User: The target is a DUF922 domain-containing Zn-dependent protease from Rhizobium: MSRTVLALTFALVAASPLGAQEAGGWKPTEKIERYAISGQSELDLYKSIGDKGPMVHGGKVRAIAYTDFKLTWTRRYENDASGGCRIAENTPNVTIIYRVPKPAGRLTPSVKARWDTFEAGIETHERQHGRFIMEMVRRMVAETSGLSAANDPSCKKVRAELTRRLGAAFKEKSGKDAAFDKAEMGDGGTVRRLVMTFVYGDQILR

The starting nanobody, numbered sequentially along its chain, is: DVQLVESGGGLVQPGGSLRLSCAASESIRNLAVMAWYRQGPGEQRELVAVIMRIVGPTYADSVKGRFTISRDNAKNMVYLLMSNLRPEDTAVYYCNRYDGNPWGQGTQVTVSS

Modelled complex:
């Protein structure tokens, strides 16, 4: 979906598991995992999210939705004749996993319409986290492909520097996640407004 | 049904502060929504502040920046800290949860000009 970046009006009705191929020939996978919630009213559905939603921060905080990822690498190291080491192959395998609620039972047309609006807004929020993950992986590829060190027969120097660069990229992504969530869930934020609109209707948000 | 008892109202000058308290008959930790409402003379009951699980508090525009809703799960209490009070804030204040729980007696707040 490389052209999706150029067309800001792209409607993301559903995540594509066959996203755009990245430079270097790798391709991310996206998955949507749904957790069942019960209830037939907006408040009952919201209560059920609070009971069944993903646990974050070491099991202390319940979330409405959560974006996770699995990242592995196909790597090969090569020594040169002088005893140096370099990364010769460096391909990421990334899966982005969106965990979102799904009502288990039938909803009236009115409640379903309001649920669909709420769900679409939550999915839009979670897809931004997916974009932060992709930014992180792109940075990791750019900064670690071809990484080398002299006098490194066991590749310990290259591995140490690799670990440092991966950690820096993860730290940057974690900061972006936190700032985005703070803004969206804070006063006047989009997620705050989605929840208030869903549970209390439009008048609460005046 | 959860029994809710409001307290902490009184007579204050404009610009003054009060803290209202809402004592609940059972644990509030797992309640999805707790809220403060008010009803002025001849007016309909209106939502003032909401505290929800997962997301933070939300306020009516008329009180935003002046009122703070909070809860203390250990004491089973919900609070409304009211600052910079105005005559328009004169009302009976009620706490409740969203889903049709019976109303308490409320607590009178009177801001005299």
């Amino acid at each position: 979906m490389s052209r999706t970046v150029l067309a800001l009006t792209f409607a993301l009705v559903a995540a594509s598991p066959l996203g755009a191929q990245e430079a270097g020939g790798w391709k991310p996978t996206e998955k949507i995992e749904r957790y069942a919630i019960s209830g037939q009213s907006e408040l009952d559905l919201y209560k059920s999210i609070g009971d069944k939603g993903p646990m974050v921060h070491g099991g202390k905080v319940r979330a409405i939705a959560y974006t996770d990822f699995k990242l592995t690498w196909t790597r090969r190291y090569e020594n040169d004749a002088s005893g140096g080491c370099r990364i010769a192959e460096n391909t990421p395998n990334v899966t982005i996993i969106y965990r979102v609620p799904k009502p288990a039972g039938r909803l009236t047309p009115s409640v379903k319409a309001r649920w669909d609006t709420f769900e679409a807004g939550i999915e839009t929020h979670e897809r931004q986290h997916g974009r932060f993950i992709m930014e992180m992986v792109r940075r990791m590829v750019a900064e670690t492909s071809g990484l080398s060190a002299a006098n490194d027969p066991s590749c310990k120097k290259v591995r140490a520097e690799l670990t440092r660069r991966l950690g820096a990229a993860f730290k940057e992504k974690s900061g972006k996640d936190a700032a985005f969530d703070k803004a969206e869930m804070g006063d006047g934020g989009t997620v705050r407004r989605l929840v208030m609109t869903f549970v209390y209707g439009d008048q609460i948000l005046r | 049904d959860v029994q809710l008892v409001e307290s902490g109202g009184g007579l204050v000058q404009p610009g003054g502060s009060l803290r209202l308290s809402c004592a609940a008959s059972e644990s509030i930790r797992n309640l999805a929504v707790m809220a403060w409402y008010r009803q002025g003379p001849g007016e309909q009951r209106e939502l003032v502040a909401v505290i929800m699980r997962i997301v933070g508090p939300t306020y009516a525009d008329s009180v935003k920046g002046r009122f703070t809703i909070s809860r203390d799960n250990a004491k089973n209490m919900v609070y409304l800290l009211m600052s910079n009070l105005r005559p328009e804030d004169t009302a009976v204040y009620y706490c409740n949860r969203y889903d049709g729980n019976p109303w308490g007696q409320g607590t009178q707040v009177t801001v005299s000009s």

All structures and binding effects here are model predictions, and experiments might show otherwise.

Nanobody Thr58 touches target Met196, while Tyr98 touches target Leu43 and Tyr200 and hydrogen-bonds to Val199's backbone. With threonine 58 to leucine and tyrosine 98 to histidine, would you call the result a stronger or weaker binder?

Advisor: Weaker, by prediction, so the starting nanobody remains the template for further mutations. The mutant has no reliable placement on the target. Histidine may be too short to keep tyrosine's hydrogen bond, though either mutation could be responsible.

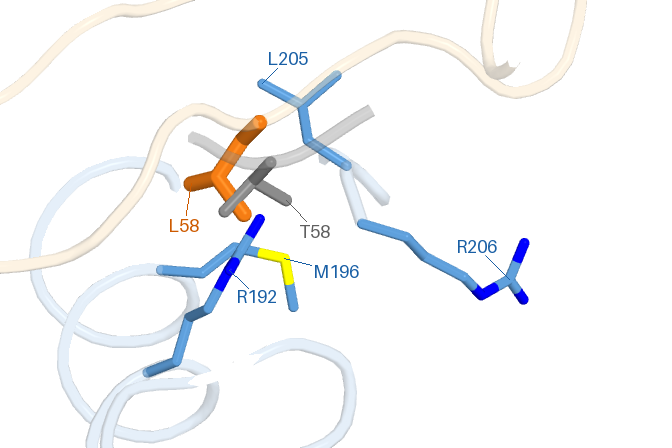
Threonine 58 to leucine, with the old side chain gray, the new one orange, and target residues including Arg192 and Met196 blue. In every panel, a dashed line is a polar contact in that particular model; the text follows the consensus of the predictions, so the two can differ.

User: Nanobody Gly56 and Pro57 hydrogen-bond through their backbones to target Arg192, and Asp99 touches target Leu43. Would glycine 56 to asparagine, proline 57 to serine, threonine 58 to isoleucine and aspartate 99 to glutamate cost it grip?

Advisor: Yes, its predicted grip loosens, and its position becomes uncertain. Changing three consecutive residues may disturb the backbone that meets target Arg192.

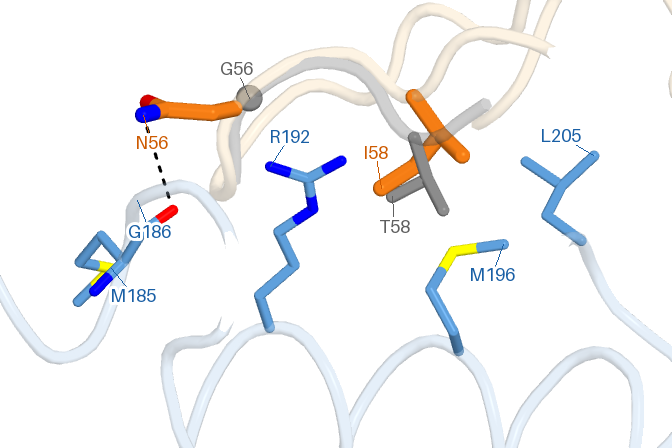
Threonine 58 to isoleucine and glycine 56 to asparagine, with target Met185, Arg192 and Met196.

User: Nanobody Val55 rests against target Met185, Arg192 and Val195. Do valine 55 to isoleucine and glycine 56 to aspartate strengthen or weaken the complex?

Advisor: They do neither in the model, so the template stays. Ile55 meets target Met185, Val195 and Met196, while Asp56 only grazes target Arg192. Preserved hydrophobic packing may explain the tolerance.

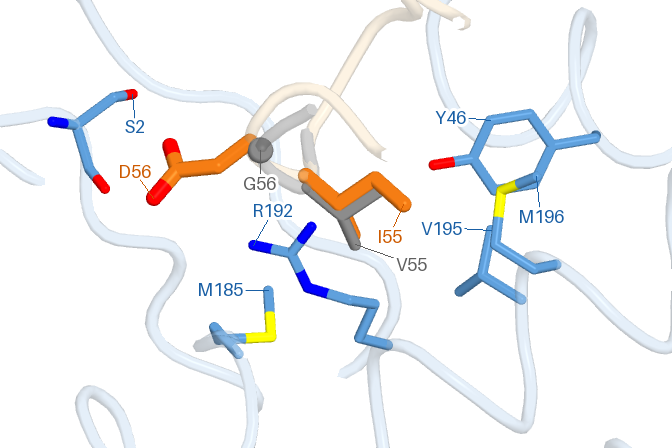
Valine 55 to isoleucine and glycine 56 to aspartate, with target Met185, Arg192 and Val195.

User: At those now familiar sites, does combining valine 55 to isoleucine, glycine 56 to glutamate, threonine 58 to tyrosine and tyrosine 98 to phenylalanine help or hurt?

Advisor: It hurts predicted binding, and no dependable complex emerges. Since isoleucine 55 is tolerated in the previous mutant, suspicion falls on the others, such as the added bulk at 58.

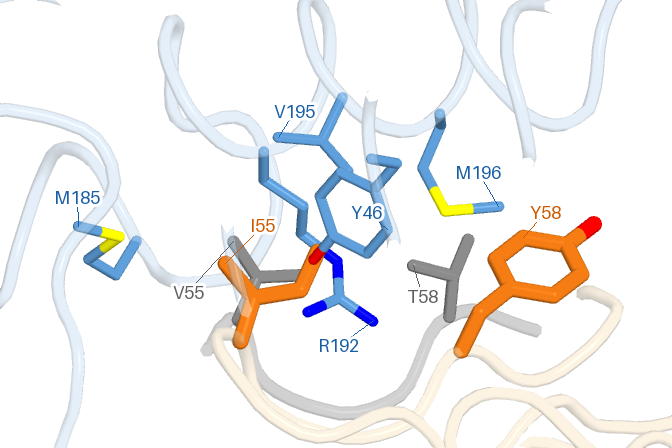
Valine 55 to isoleucine and threonine 58 to tyrosine, with target Met185, Arg192 and Met196.

User: Nanobody Arg53 forms a salt bridge with target Asp51 and hydrogen-bonds to target Tyr46 and Gly50. Do arginine 53 to tyrosine and threonine 58 to leucine leave binding unchanged?

Advisor: No, computed binding goes down. The new contacts are uncertain, but uncharged tyrosine cannot keep the salt bridge, which may contribute.

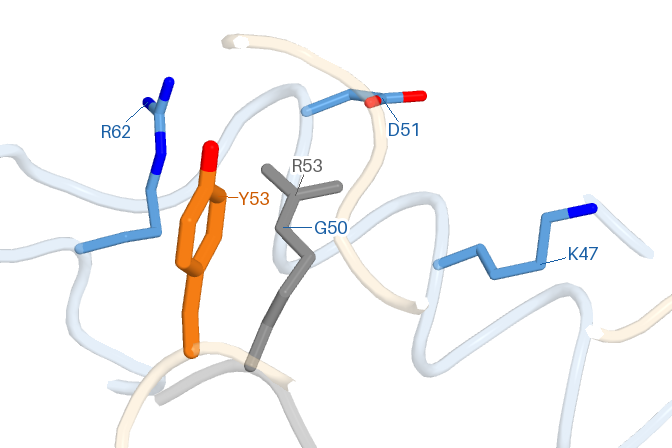
Arginine 53 to tyrosine, with target Gly50, Asp51 and Arg62.

User: Nanobody Val33 and Val50 both touch target Tyr200. Rank valine 33 to methionine, valine 50 to isoleucine, arginine 53 to tyrosine and valine 55 to leucine, together, against the template: which binds more strongly?

Advisor: The template is expected to. The mutant finds no convincing fit, perhaps because it again forfeits the salt bridge while enlarging three interface valines.

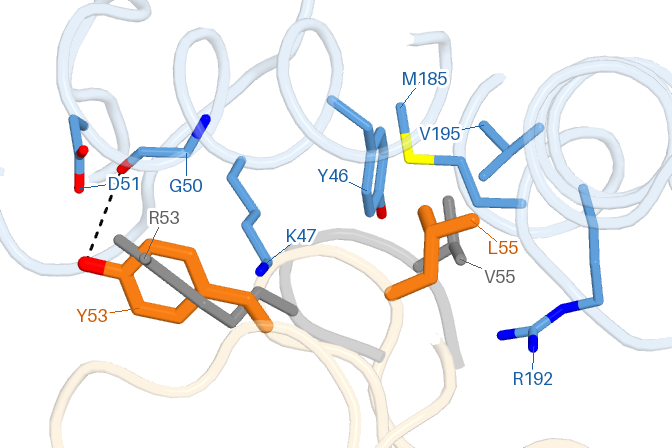
Valine 55 to leucine and arginine 53 to tyrosine, with target Asp51, Met185 and Val195.

User: Nanobody Met34 has no steady target contact, and Asp99 lies against target Leu43. Would methionine 34 to valine with aspartate 99 to glutamate make a stronger or weaker binder?

Advisor: Stronger, by prediction, and this mutant becomes the template. Val34 also lacks steady contact, and Glu99 only brushes target Gln203, so their own contacts explain little. The benefit may be indirect: nanobody Arg97 gains a backbone hydrogen bond to target Tyr200, and nanobody Val50 reaches target Met196.

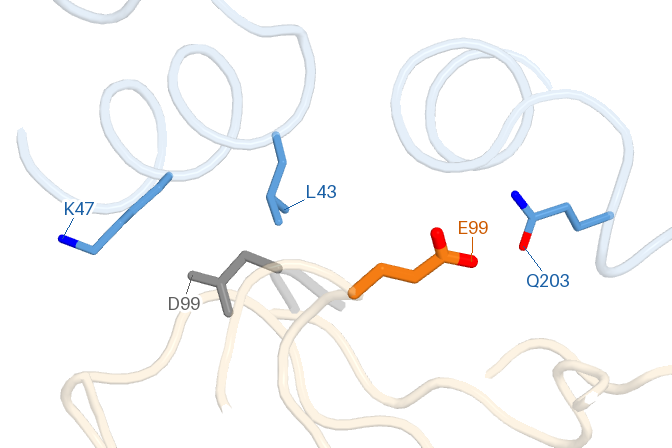
Aspartate 99 to glutamate, with target Leu43, Lys47 and Gln203.

User: Nanobody Val33 now touches target Leu43, and Pro57 keeps its backbone bond to target Arg192. With valine 33 to isoleucine and proline 57 to leucine, would the nanobody lose grip?

Advisor: Yes, its modelled grip loosens sharply, leaving no trustworthy placement. Position 33 may lack room for a larger residue, or losing proline may relax the backbone.

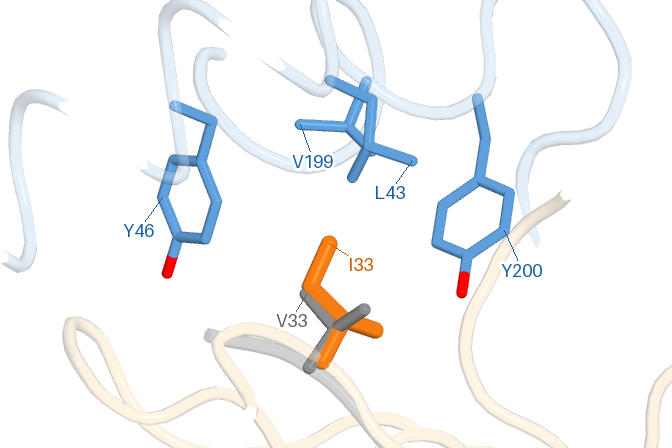
Valine 33 to isoleucine, with target Leu43, Tyr46 and Tyr200.

User: In this template, Val55 contacts target Arg192 and Val195. Do valine 33 to methionine and valine 55 to tyrosine strengthen or weaken the complex?

Advisor: They weaken it in the prediction. The binding geometry is unresolved, but both side chains grow, so crowding is plausible.

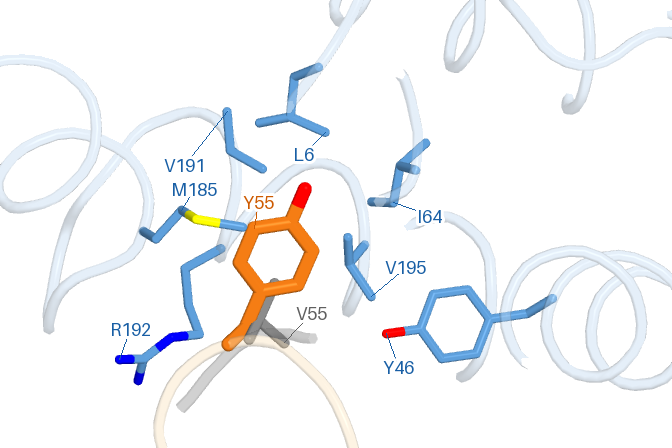
Valine 55 to tyrosine, overlaid on the template's pose, with target Met185, Arg192 and Val195.

User: Nanobody Met52 sits among target Tyr46, Val195, Met196, Val199 and Tyr200. Does methionine 52 to leucine with valine 33 to alanine help or hurt?

Advisor: It helps predicted binding greatly, and both mutations enter the template. Ala33 touches target Tyr200 instead of Leu43, and Leu52 keeps methionine's partners except Tyr200. A backbone bond to target Arg192 passes from nanobody Gly56 to Val55. Small alanine and less flexible leucine may settle better against these hydrophobic helix faces, though neither is tested alone.

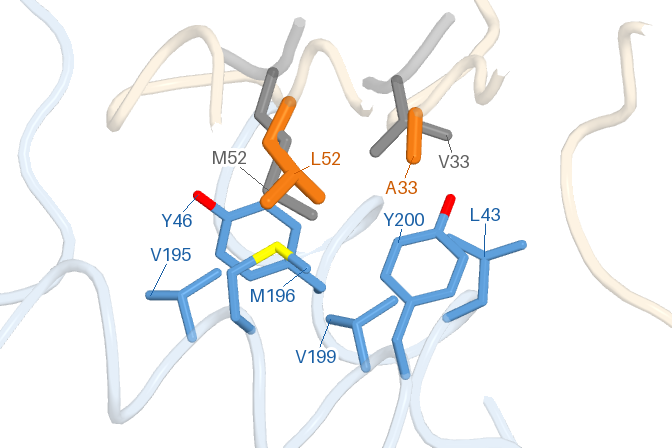
Methionine 52 to leucine and valine 33 to alanine, with target Tyr46, Met196 and Tyr200.

User: Nanobody Ile54 touches target Arg62 and Ile64, while nanobody Arg53, Pro57 and Tyr98 still meet target Asp51, Arg192 and Leu43, respectively. Do arginine 53 to lysine, isoleucine 54 to leucine, proline 57 to isoleucine and tyrosine 98 to threonine leave binding unchanged?

Advisor: No, computed binding goes up, making this the template. Lys53 keeps the salt bridge, Ile57 keeps the backbone bond, and Thr98 touches target Leu43 and Tyr200. Leu54 adds contacts with target Tyr46, Ile49 and Gly50, suggesting that its branching fits better, although the gain belongs to the four mutations together.

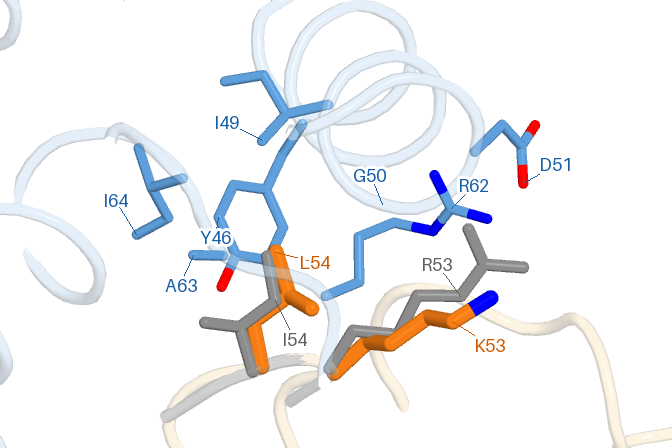
Isoleucine 54 to leucine and arginine 53 to lysine, with target Tyr46, Ile49, Asp51 and Ile64.

User: Nanobody Ala35 touches target Tyr200, and Arg97 leans on target Leu43 while its backbone bonds to Tyr200. Rank alanine 35 to valine plus arginine 97 to aspartate against the template: which binds more strongly?

Advisor: The template, by a wide predicted margin. The mutant cannot be placed reliably. Valine may crowd target Tyr200, and short aspartate probably cannot reproduce arginine's packing.

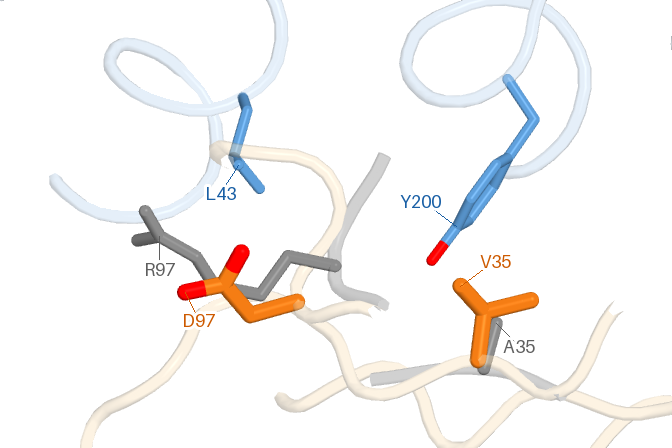
Arginine 97 to aspartate and alanine 35 to valine, overlaid on the template's pose, with target Leu43 and Tyr200.

User: Nanobody Leu54 and Val55 cover largely hydrophobic patches, Val34 grazes target Tyr200, and Glu99 touches target Gln203. Would valine 34 to isoleucine, leucine 54 to glutamate, valine 55 to glutamine and glutamate 99 to asparagine give a stronger or weaker binder?

Advisor: Much weaker in the model, with no settled arrangement. Burying polar groups at 54 and 55 is probably costly, since they must shed water.

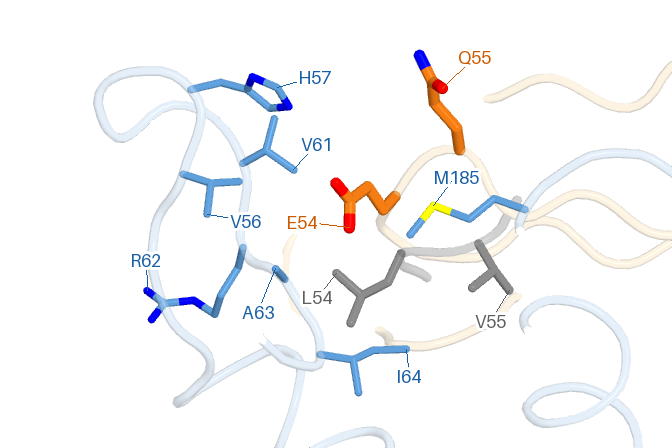
Leucine 54 to glutamate and valine 55 to glutamine, with target Arg62, Ile64 and Met185.

User: Nanobody Thr58 now hydrogen-bonds to target Arg192 and touches target Met196 and Leu205. With threonine 58 to aspartate and arginine 97 to serine, would it lose grip?

Advisor: Yes, its expected grip loosens greatly, and the contacts become unclear. Aspartate could in principle pair with target Arg192, but both mutations remove nonpolar surface that probably supports packing.

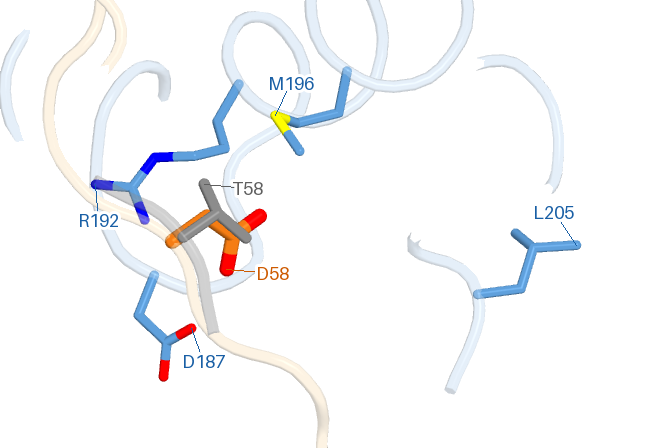
Threonine 58 to aspartate, with target Arg192, Met196 and Leu205.

User: Nanobody Ala33 touches target Tyr200, and Lys53 pairs with target Asp51. Do alanine 33 to proline and lysine 53 to arginine strengthen or weaken the complex?

Advisor: They weaken it severely, by prediction. Pro33 touches target Leu43 and Tyr200, and Arg53 keeps the salt bridge but approaches the target's positive Arg62. The nanobody shifts, and its Ala32 and Leu52 lose contact with target Tyr46. Earlier templates accommodate arginine, so rigid proline seems the likelier cause, though repulsion may contribute.

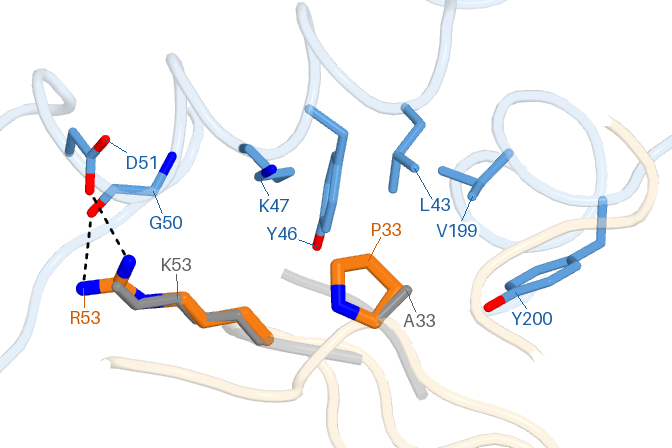
Lysine 53 to arginine and alanine 33 to proline, with target Tyr46, Asp51 and Tyr200.

User: Nanobody Ile28 and Gly100 lack steady target contacts, Ile57 bonds to target Arg192, and Thr98 touches target Leu43 and Tyr200. Does combining isoleucine 28 to valine, isoleucine 57 to proline, threonine 98 to glycine and glycine 100 to threonine help or hurt?

Advisor: It hurts modelled binding. Val28, Gly98 and Thr100 make no lasting contact. Pro57 keeps its backbone bond to target Arg192, but nanobody Val55 and Thr58 lose their hydrogen bonds to it. Those losses and the missing side chain at 98 may explain the decline.

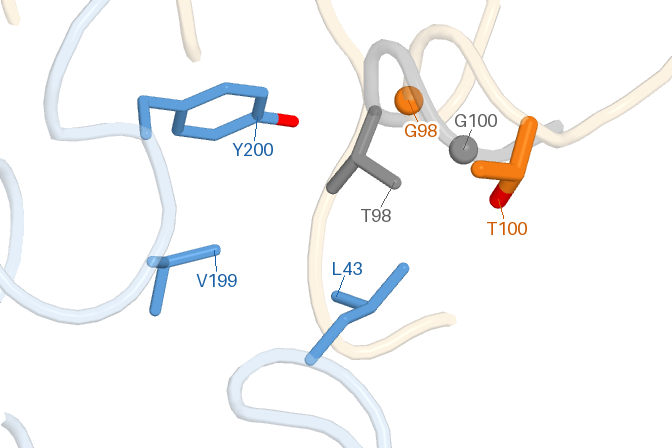
Threonine 98 to glycine and glycine 100 to threonine, with target Leu43, Val199 and Tyr200.

User: Nanobody Asn30 skims target Lys47, and Arg97 still engages target Leu43 and Tyr200. Do asparagine 30 to glutamine and arginine 97 to threonine leave binding unchanged?

Advisor: No, predicted binding falls steeply. Neither new residue holds a target contact, and nanobody Ala33 and Ala35 come away from target Tyr200, despite some new contacts elsewhere. Since Asn30 is peripheral, losing Arg97 probably matters more.

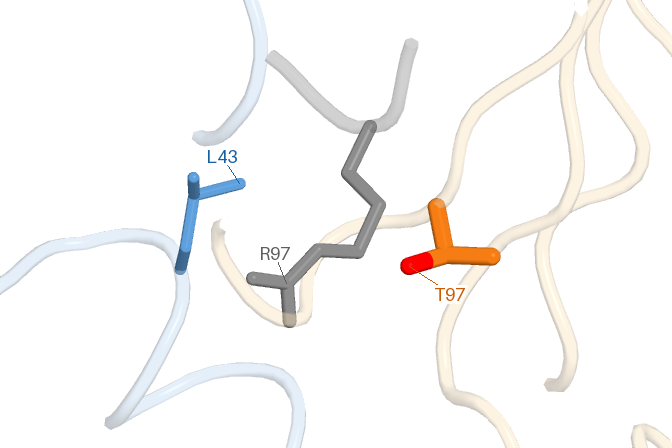
Arginine 97 to threonine, with target Leu43.

User: Which design comes out best, and what does this target want from a binder?

Advisor: The current template is best, predicted to bind far better than the start. It carries the new residues Ala33, Val34, Leu52, Lys53, Leu54, Ile57, Thr98 and Glu99: DVQLVESGGGLVQPGGSLRLSCAASESIRNLAAVAWYRQGPGEQRELVAVILKLVGITYADSVKGRFTISRDNAKNMVYLLMSNLRPEDTAVYYCNRTEGNPWGQGTQVTVSS

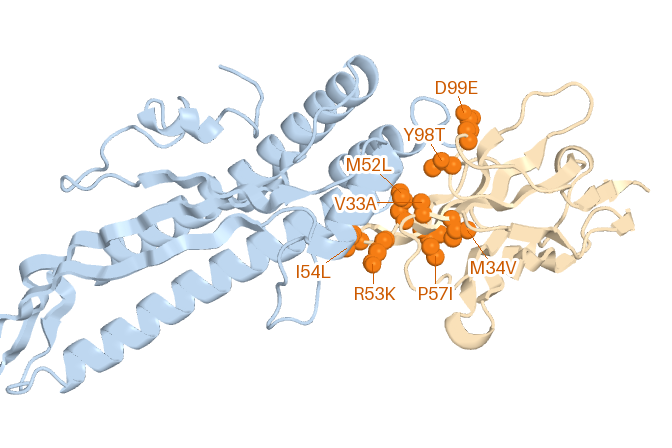
The final complex, with the target pale blue, the nanobody pale orange, and side chains that differ from the start as orange spheres.

Every mutant combines mutations, so preferences at single positions are inferences. The predictions favor medium-sized aliphatic side chains at the center of the interface: Leu52 against target Tyr46 and the helix bearing Met196 and Tyr200, Leu54 beside target Ile49 and Ile64, and Val55 against target Met185 and Val195. Small alanines at 33 and 35 suit the approach to target Tyr200.

Around that center, they favor a positive charge at 53 for target Asp51, and backbone bonds from 55 and 57, along with threonine at 58, for target Arg192. Arg97 and Thr98 cover target Leu43 and Tyr200.

They disfavor bulk at 33 and 35, proline at 33, polar replacements at 54 and 55, tyrosine at 53 or 55, and glycine at 98. Nanobody Thr58 and Arg97 look best kept, since every mutant replacing either has weaker predicted binding.